Side-chain swaps in a minibinder against a rubrerythrin diiron-binding domain protein

The target is a rubrerythrin diiron-binding domain-containing protein from a Deltaproteobacteria bacterium.

Target sequence: MGSARAATLTCRRPTATRRGGVGLWSRLFGAGEVPRDLVGDLLEDYRAEAEQAVHLLQHAERARYPQVAETLRRLAEIETRHAGWLRDRLALLGATAPAVEPEPAPGGNQWQRAVAALQTAQRKRKRLIEQIVHWDPDEPETVELLQRIEREDVGGHEAYEGLIMRSDPHAID

Starting binder sequence: RRKERLLRYLFYLLRMAIRKLKYFQRLARNAEAYSGEIQPWIQDVIKVFKILITQAKRLIKKIEAR

Structure prediction before any mutation:
Amino acid sequence: MGSARAATLTCRRPTATRRGGVGLWSRLFGAGEVPRDLVGDLLEDYRAEAEQAVHLLQHAERARYPQVAETLRRLAEIETRHAGWLRDRLALLGATAPAVEPEPAPGGNQWQRAVAALQTAQRKRKRLIEQIVHWDPDEPETVELLQRIEREDVGGHEAYEGLIMRSDPHAID
Amino acid sequence: RRKERLLRYLFYLLRMAIRKLKYFQRLARNAEAYSGEIQPWIQDVIKVFKILITQAKRLIKKIEAR
């Protein structure tokens, strides 16, 4: 009774429309060879923005200094706004953005949290740039949105770099 | 003229990534000199900027070929 999911779902006819393979291909290649899916790209972006906003609020709750917490909350508001823009764009494309319930943010001290935040932000930047170049010929309105998100993310990158430089990597919360 | 705007954007990203790479490489050398050990987290950040540089160069060539 416990594995009904695996047994019955794999009996569909073998066609190129099976979505299970798209995520694997993206992980293996990163760009260019993955079938184009604008809605899929925006759903991934939405999930990343929503997760980032939640993690930034968690970081702010653990921040030792009020000015750091305030900065992290302001950055969370920016990412929440970006998630909203992506949700709205998805709706125009006929898609519903699902609820995002991320795992707890990583990092046991401010330094570790800032490093994790920077790495996450850089992975997002890499993805956005690939999407901007890929969709530029066909989806100018979406590309302008993604470019705006990338430009507004610069403040966050600078903040995380600054926290890394000013934080003790061995500190105990 | 969107091609030219996109190229200016990519060149901005490339210049920024090179500047950040040099900064973190210097940080890595200084931290190693101070502690006597390579700092894995700085190396991870360096990798990210190296990837961004490679990506930006590839995409610039792709756009210029259009």

All structures and effects on binding described here are computed, not measured.

1. V45Q replaces a valine in the binder's second helix that has no steady contact with the target. Predicted affinity is much higher than for the starting design. The glutamine rests against target L118 and hydrogen-bonds to target Q122, while elsewhere binder Y12 gains a hydrogen bond to target E150. The longer side chain probably brings its amide to a polar partner that valine can neither reach nor bond with. This mutant becomes the reference, the design on which further swaps are made and judged.

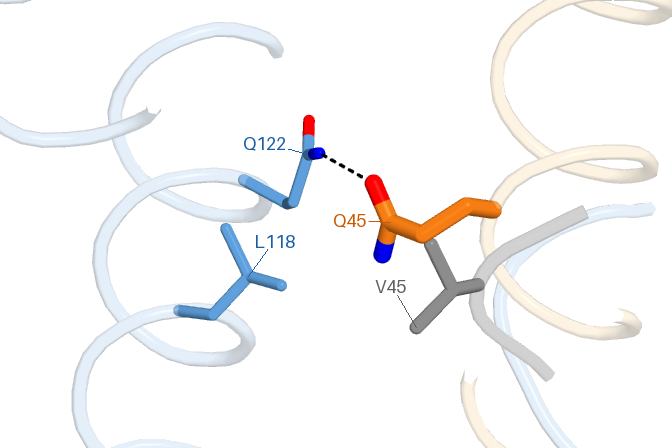
V45Q beside target L118 and Q122, with the old side chain in gray, the new one in orange and target residues in blue. These views use one predicted model apiece and draw its polar contacts as dashes; the text goes by what most predictions agree on, which may be fewer bonds.

2. Y9S+K20R alters two residues in the first helix. Binder Y9 lies against target I132, Q147 and E150 and hydrogen-bonds to E150; binder K20 forms a salt bridge with target E161. The pair is predicted to be strongly deleterious, and no reliable bound arrangement emerges. Arginine keeps the positive charge, making the lost ring the likelier cause, although the two effects are not separated.

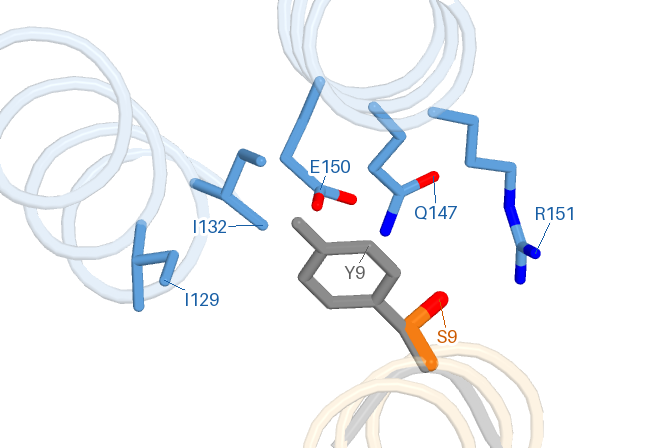
Y9S laid onto the reference pose, with target I129, I132, Q147, E150 and R151.

3. K20L puts leucine in place of the lysine that pairs with target E161. Predicted affinity falls steeply, and the binder cannot be placed with confidence. Leucine has no charge to offer a carboxylate, so the loss of the salt bridge is a plausible explanation.

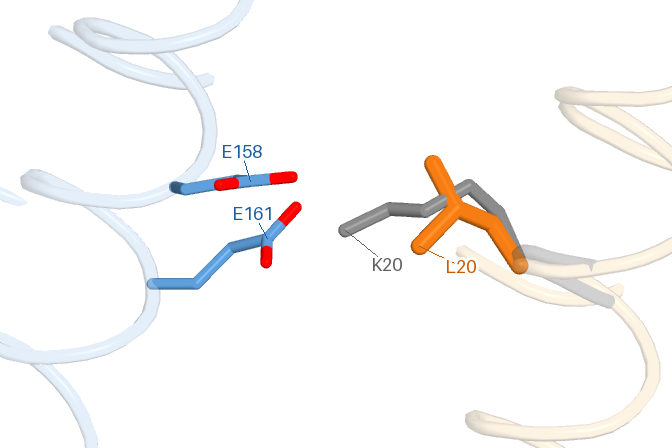
K20L laid onto the reference pose, near target E158 and E161.

4. Y9I exchanges the tyrosine that meets target I132, Q147 and E150 for a branched aliphatic residue. The swap is predicted to weaken binding greatly, leaving the geometry of the complex uncertain. Hydrophobic character alone seems insufficient here: isoleucine lacks the reach, flat ring and hydroxyl of tyrosine.

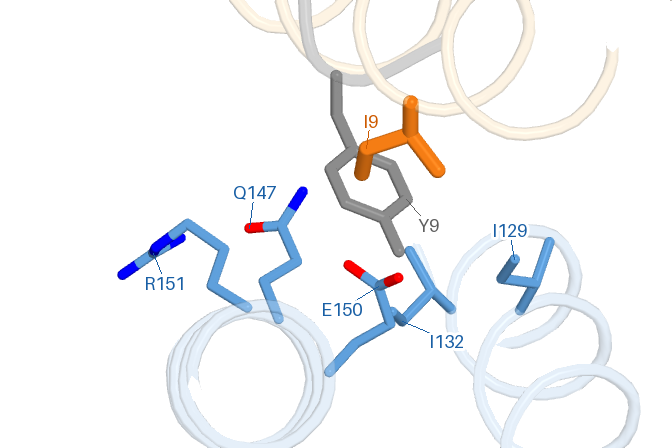
Y9I among target I129, I132, Q147, E150 and R151.

5. R2L changes an arginine near the binder's amino terminus that only grazes target D136 and P137. It is predicted to be very harmful, and the mutant has no well-defined position on the target. Such slight contacts hardly explain the size of the effect, though attraction between arginine and the acidic D136 could act without close packing.

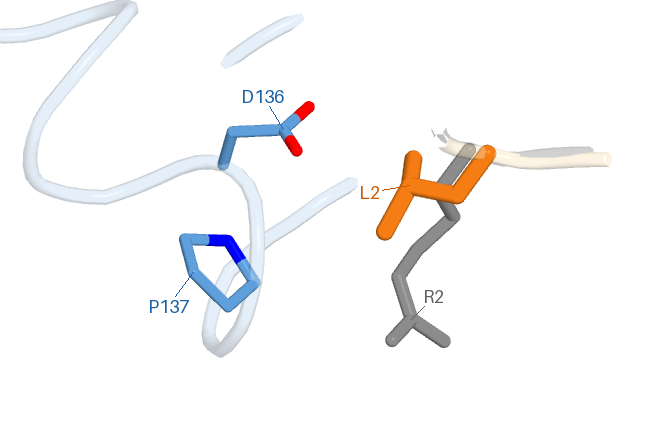
R2L laid onto the reference pose, beside target D136 and P137.

6. Y9E substitutes glutamate for the tyrosine that hydrogen-bonds to target E150 and lies on target I132 and Q147. Predicted affinity is far lower, with no dependable model of the complex. As in the serine and isoleucine mutants, the ring is gone, and a negative charge next to target E150 may add repulsion.

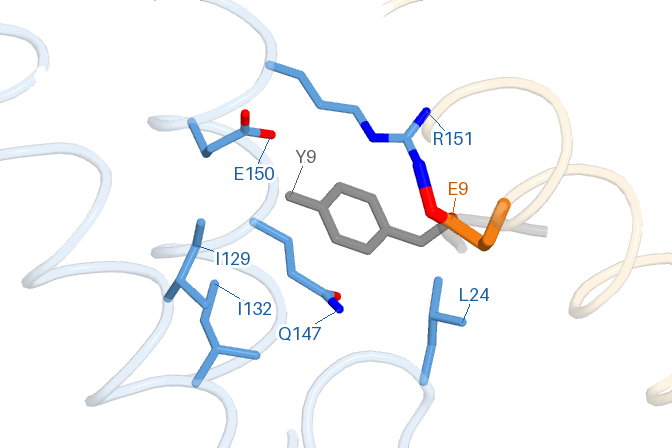
Y9E with target residues including I132, Q147, E150 and R151.

7. F24S+I51K makes one swap in each helix. Binder F24 leans on target E161, whereas binder I51 has no lasting partner in the reference. Together the swaps are predicted to be highly deleterious. Neither new residue holds a target contact, and binder W41 leaves target L118, although binder Q45 gains a hydrogen bond to target E161. Lost phenylalanine packing is a reasonable suspect, but the lysine may also contribute.

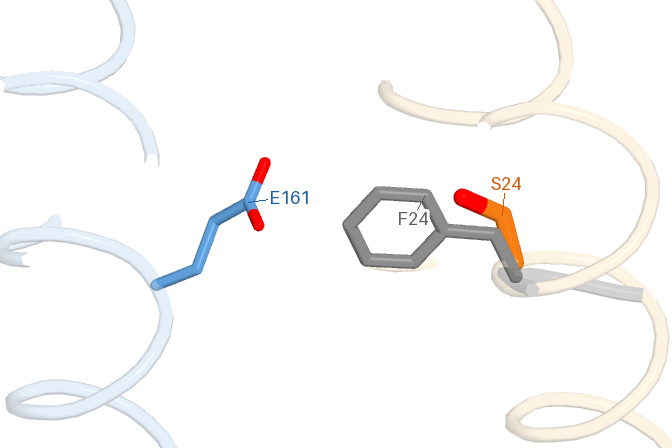
F24S next to target E161.

8. R58Q removes the charge from a second-helix residue that has no persistent target contact in the reference. The swap is predicted to be neutral. Glutamine finds no partner either, which suggests that the position contributes little in this design. The reference keeps its arginine.

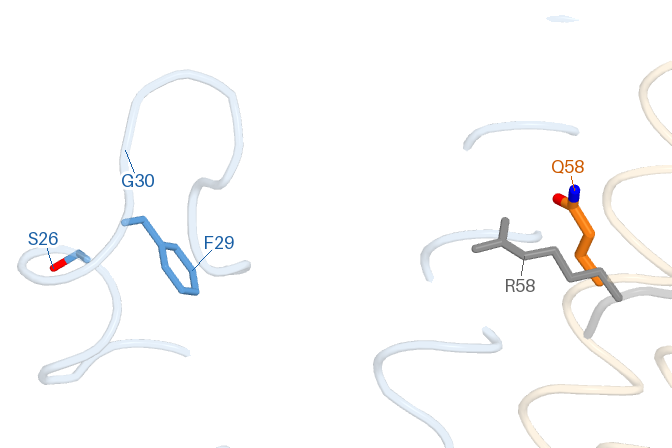
R58Q with target S26, F29 and G30.

9. R5Y+Y9Q replaces binder R5, which forms a salt bridge with target E144, and binder Y9, which contacts target I132, Q147 and E150. Predicted affinity falls sharply, and the mutant's placement is too uncertain to assign contacts. Either the lost charge pair or the lost ring could be responsible, the latter fitting the other mutants at position 9.

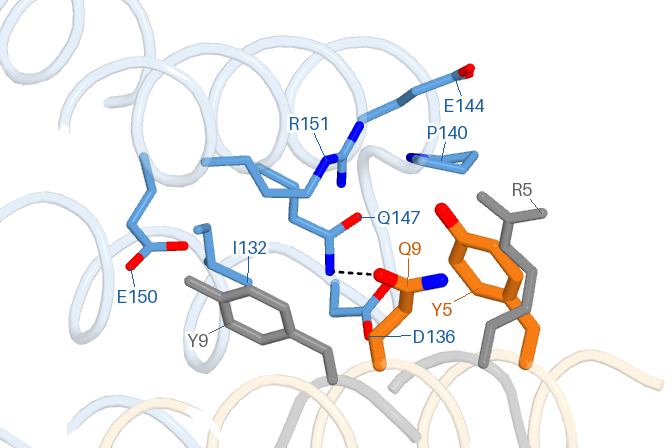
R5Y+Y9Q with target residues including I132, E144, Q147 and E150.

10. R2E reverses the charge of the arginine that brushes target D136 and P137. This is predicted to weaken binding severely. The glutamate touches the same residues just as lightly, but the binder shifts, bringing its M16 onto target R125 and taking its W41 off target M165. Repulsion from target D136 may be involved; together with R2L, the result suggests that positive charge matters here.

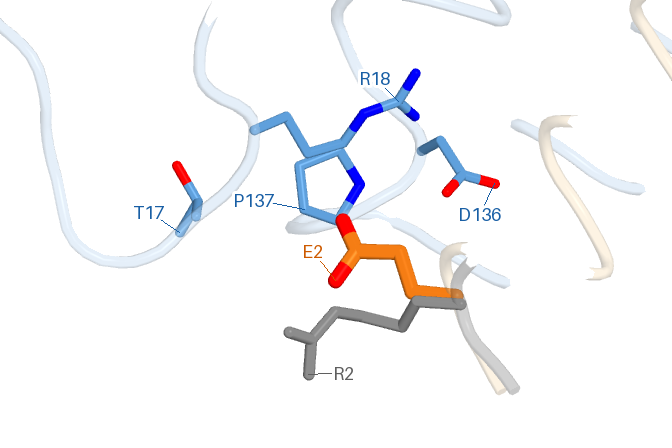
R2E with the reference binder laid onto the mutant's pose, near target T17, R18, D136 and P137.

11. F24R introduces arginine where phenylalanine rests against target E161. The mutant has much lower predicted affinity. No trustworthy bound structure results, despite the apparent opportunity for a salt bridge. Since the serine-containing mutant also fares poorly, the site may need a ring against the nonpolar stem of the glutamate more than another polar group.

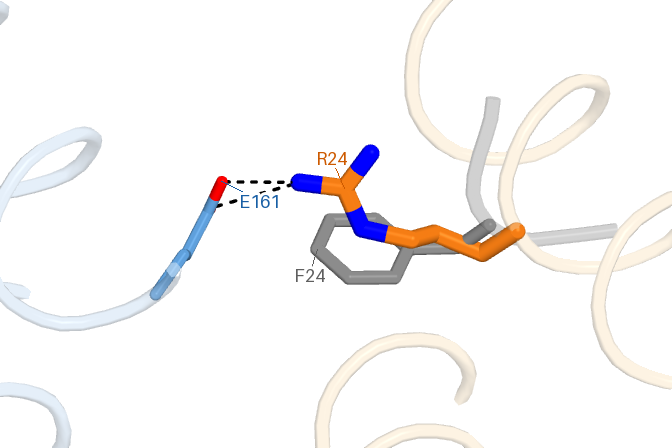
F24R next to target E161.

12. Q45T shortens the residue that touches target L118 and hydrogen-bonds to target Q122, while keeping it polar. The change is predicted to be very harmful. Threonine only skims those two residues, and binder Y12 loses its hold on target E150. Shaped much like the original valine, threonine is probably too short to bring its hydroxyl within bonding distance.

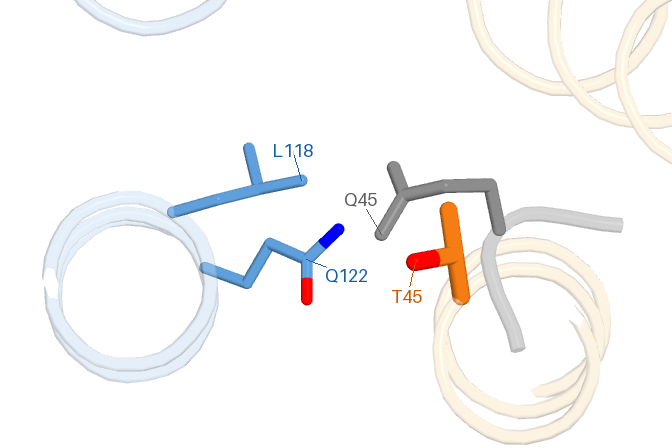
Q45T beside target L118 and Q122.

13. I51E places an acid where isoleucine makes no regular contact with the target. It is predicted to be harmless but brings no gain, and is not retained. The glutamate also stays unengaged. Among the changes elsewhere, binder Q55 gains a hydrogen bond to target E130 while binder Y12 loses one to target E150, and these may roughly cancel.

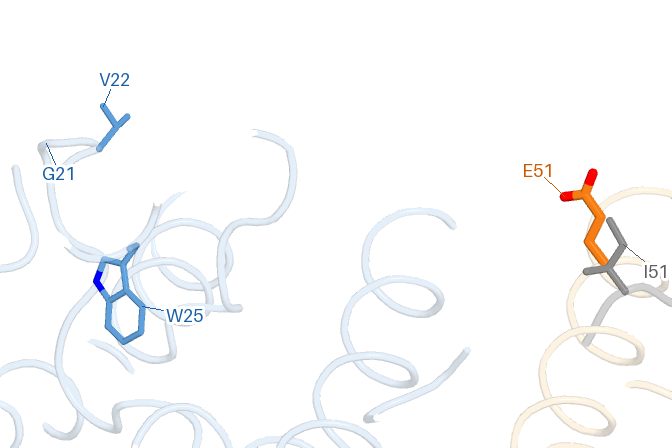
I51E with target G21, V22 and W25.

14. Q45F puts an aromatic ring in place of the glutamine that engages target L118 and Q122. Predicted affinity falls far below that of the reference, and no clear binding mode remains. Phenylalanine cannot reproduce the amide's hydrogen bond and may crowd the site. Taken with valine and threonine, it points to a need for both length and polarity.

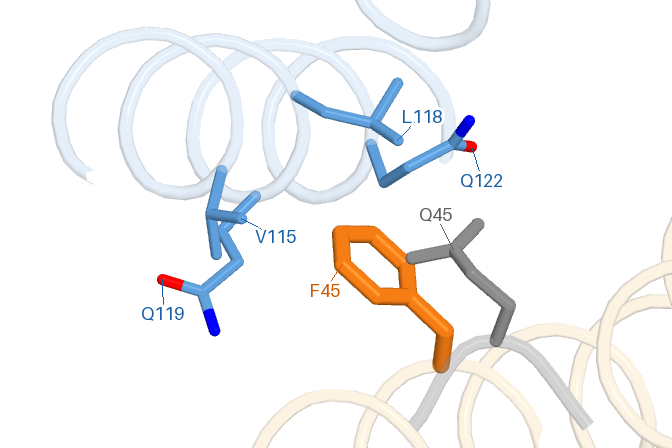
Q45F among target V115, L118, Q119 and Q122.

15. R2M+Y12A changes binder R2, in light contact with target D136 and P137, and binder Y12, which lies against target E150 and R151 and hydrogen-bonds to E150. The combination is predicted to be strongly deleterious. Methionine settles against target D136, P137 and P140, while alanine holds no contact. The added packing apparently cannot make up for the missing charge, the missing tyrosine, or both.

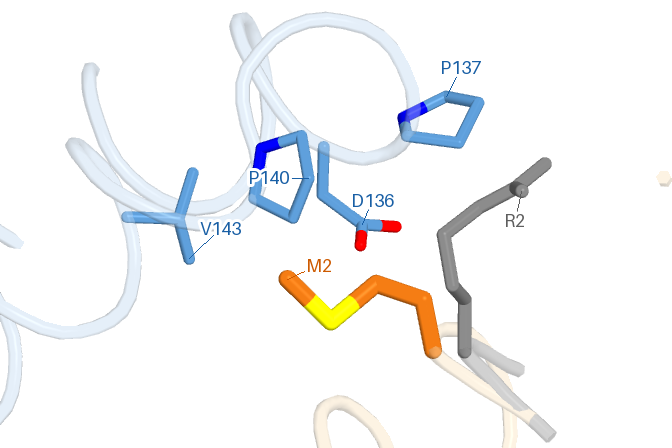
R2M with target D136, P137, P140 and V143.

16. I51M trades an isoleucine with no stable target partner for a more flexible hydrophobic residue. Predicted affinity is essentially unchanged. Methionine likewise makes no lasting contact, so the interface probably registers little difference, and the reference stays as it is.

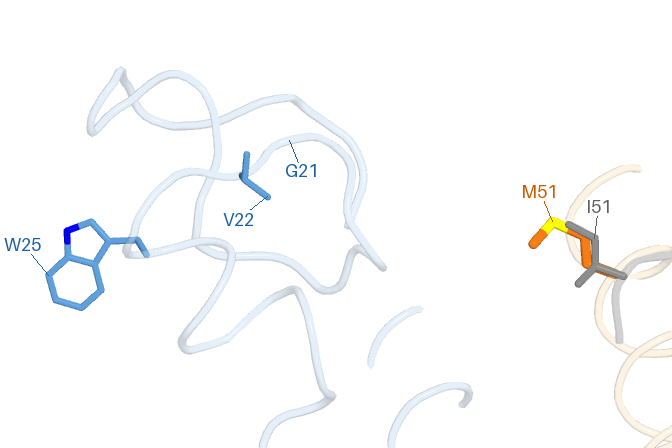
I51M with target G21, V22 and W25.

17. R1S+I51S introduces serine at the binder's amino terminus and in its second helix, replacing two residues without steady target contacts. The pair is predicted to be beneficial. Binder S1 remains free, but S51 hydrogen-bonds to target K126. Binder R2 gains a salt bridge with target D136, and binder L6 and L10 close onto target V133, while binder Y12 and W41 release target E150 and L118, respectively. The small hydroxyl may suit the lysine and allow better seating, though neither swap is tested alone. Both pass into the new reference.

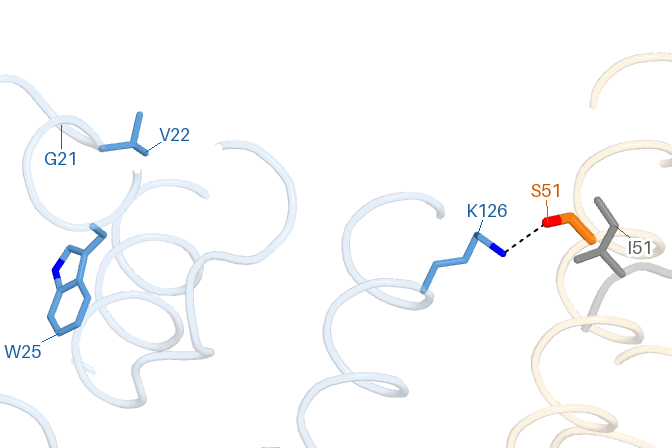
I51S with target G21, V22, W25 and K126.

18. A56L enlarges a second-helix alanine that has no consistent contact with the target. Predicted affinity rises. Leucine reaches target I129, while binder Q55 gives up its contact with that residue and binder L6 leaves target V133. Burying leucine against isoleucine likely makes a better hydrophobic match than the polar glutamine provides. This mutant becomes the reference.

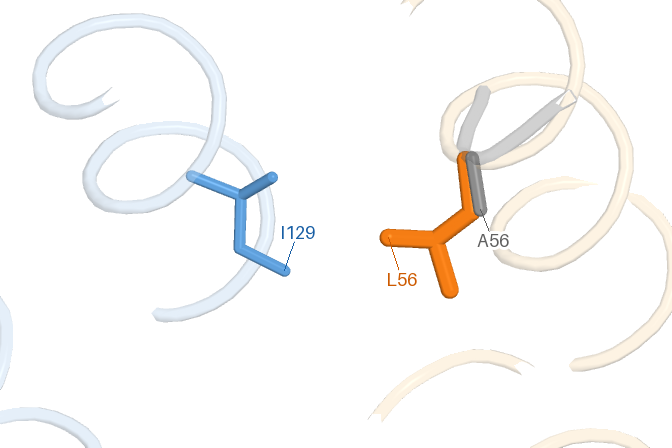
A56L beside target I129.

19. R2L+Q45V removes two polar side chains. Binder R2 now lies against target D136 and P140, forming both a salt bridge and a backbone hydrogen bond with D136; binder Q45 hydrogen-bonds to target Q122. The swaps are predicted to weaken binding greatly. Leucine scarcely reaches target D136, valine has no firm contact, and binder W41 loses target I164 and M165. New packing elsewhere, including binder Y23 on target M165, seems unable to replace the lost interactions, in keeping with the single swaps at both positions.

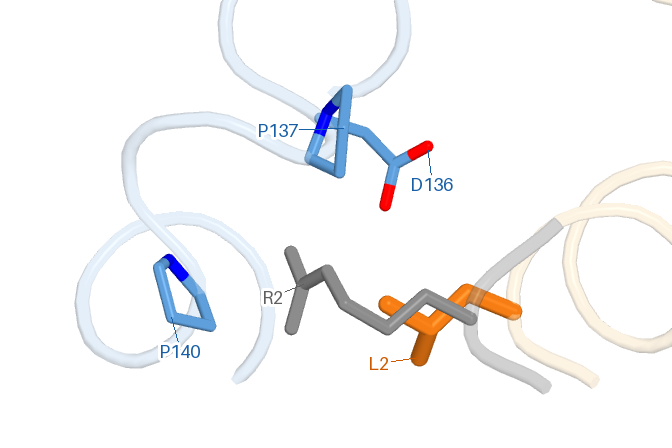
R2L with target D136, P137 and P140.

The best design overall is mutant 18, which carries R1S+V45Q+I51S+A56L. Its interface is modelled with confidence, and its predicted affinity is much higher than that of the starting binder.

Final binder sequence: SRKERLLRYLFYLLRMAIRKLKYFQRLARNAEAYSGEIQPWIQDQIKVFKSLITQLKRLIKKIEAR

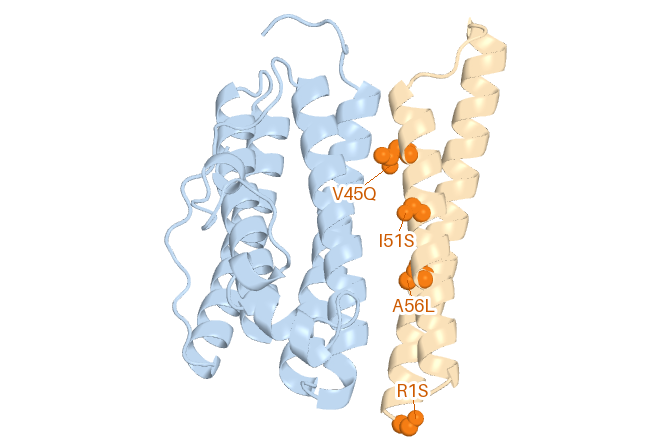
The whole final complex, with the target in pale blue, the binder in pale orange and side chains that differ from the start as orange spheres.

Against this target, the predictions favor a first helix that meets acidic residues with positive charges and aromatic rings. Binder R2 pairs with target D136 and binder K20 with target E161. Binder Y9 supplies a ring for target I132 and Q147 and a hydroxyl for target E150, and binder F24 covers the side of target E161. Between them, binder L10 and L13 contact the hydrophobic target residues V133 and I129.

On the second helix, the predictions favor a long polar side chain at position 45, where glutamine reaches target Q122, and a leucine at 56 against target I129. Position 51 tolerates glutamate or methionine, while serine, favored in combination with R1S, bonds to target K126. Position 58 accepts glutamine where tested, although its arginine pairs with target E130 in the final model.

The swaps to avoid, by these predictions, are those that remove the positive charge at binder position 2 or 20, replace the ring at 9 or 24 with a nonaromatic side chain, or put a short branched or bulky aromatic residue at 45.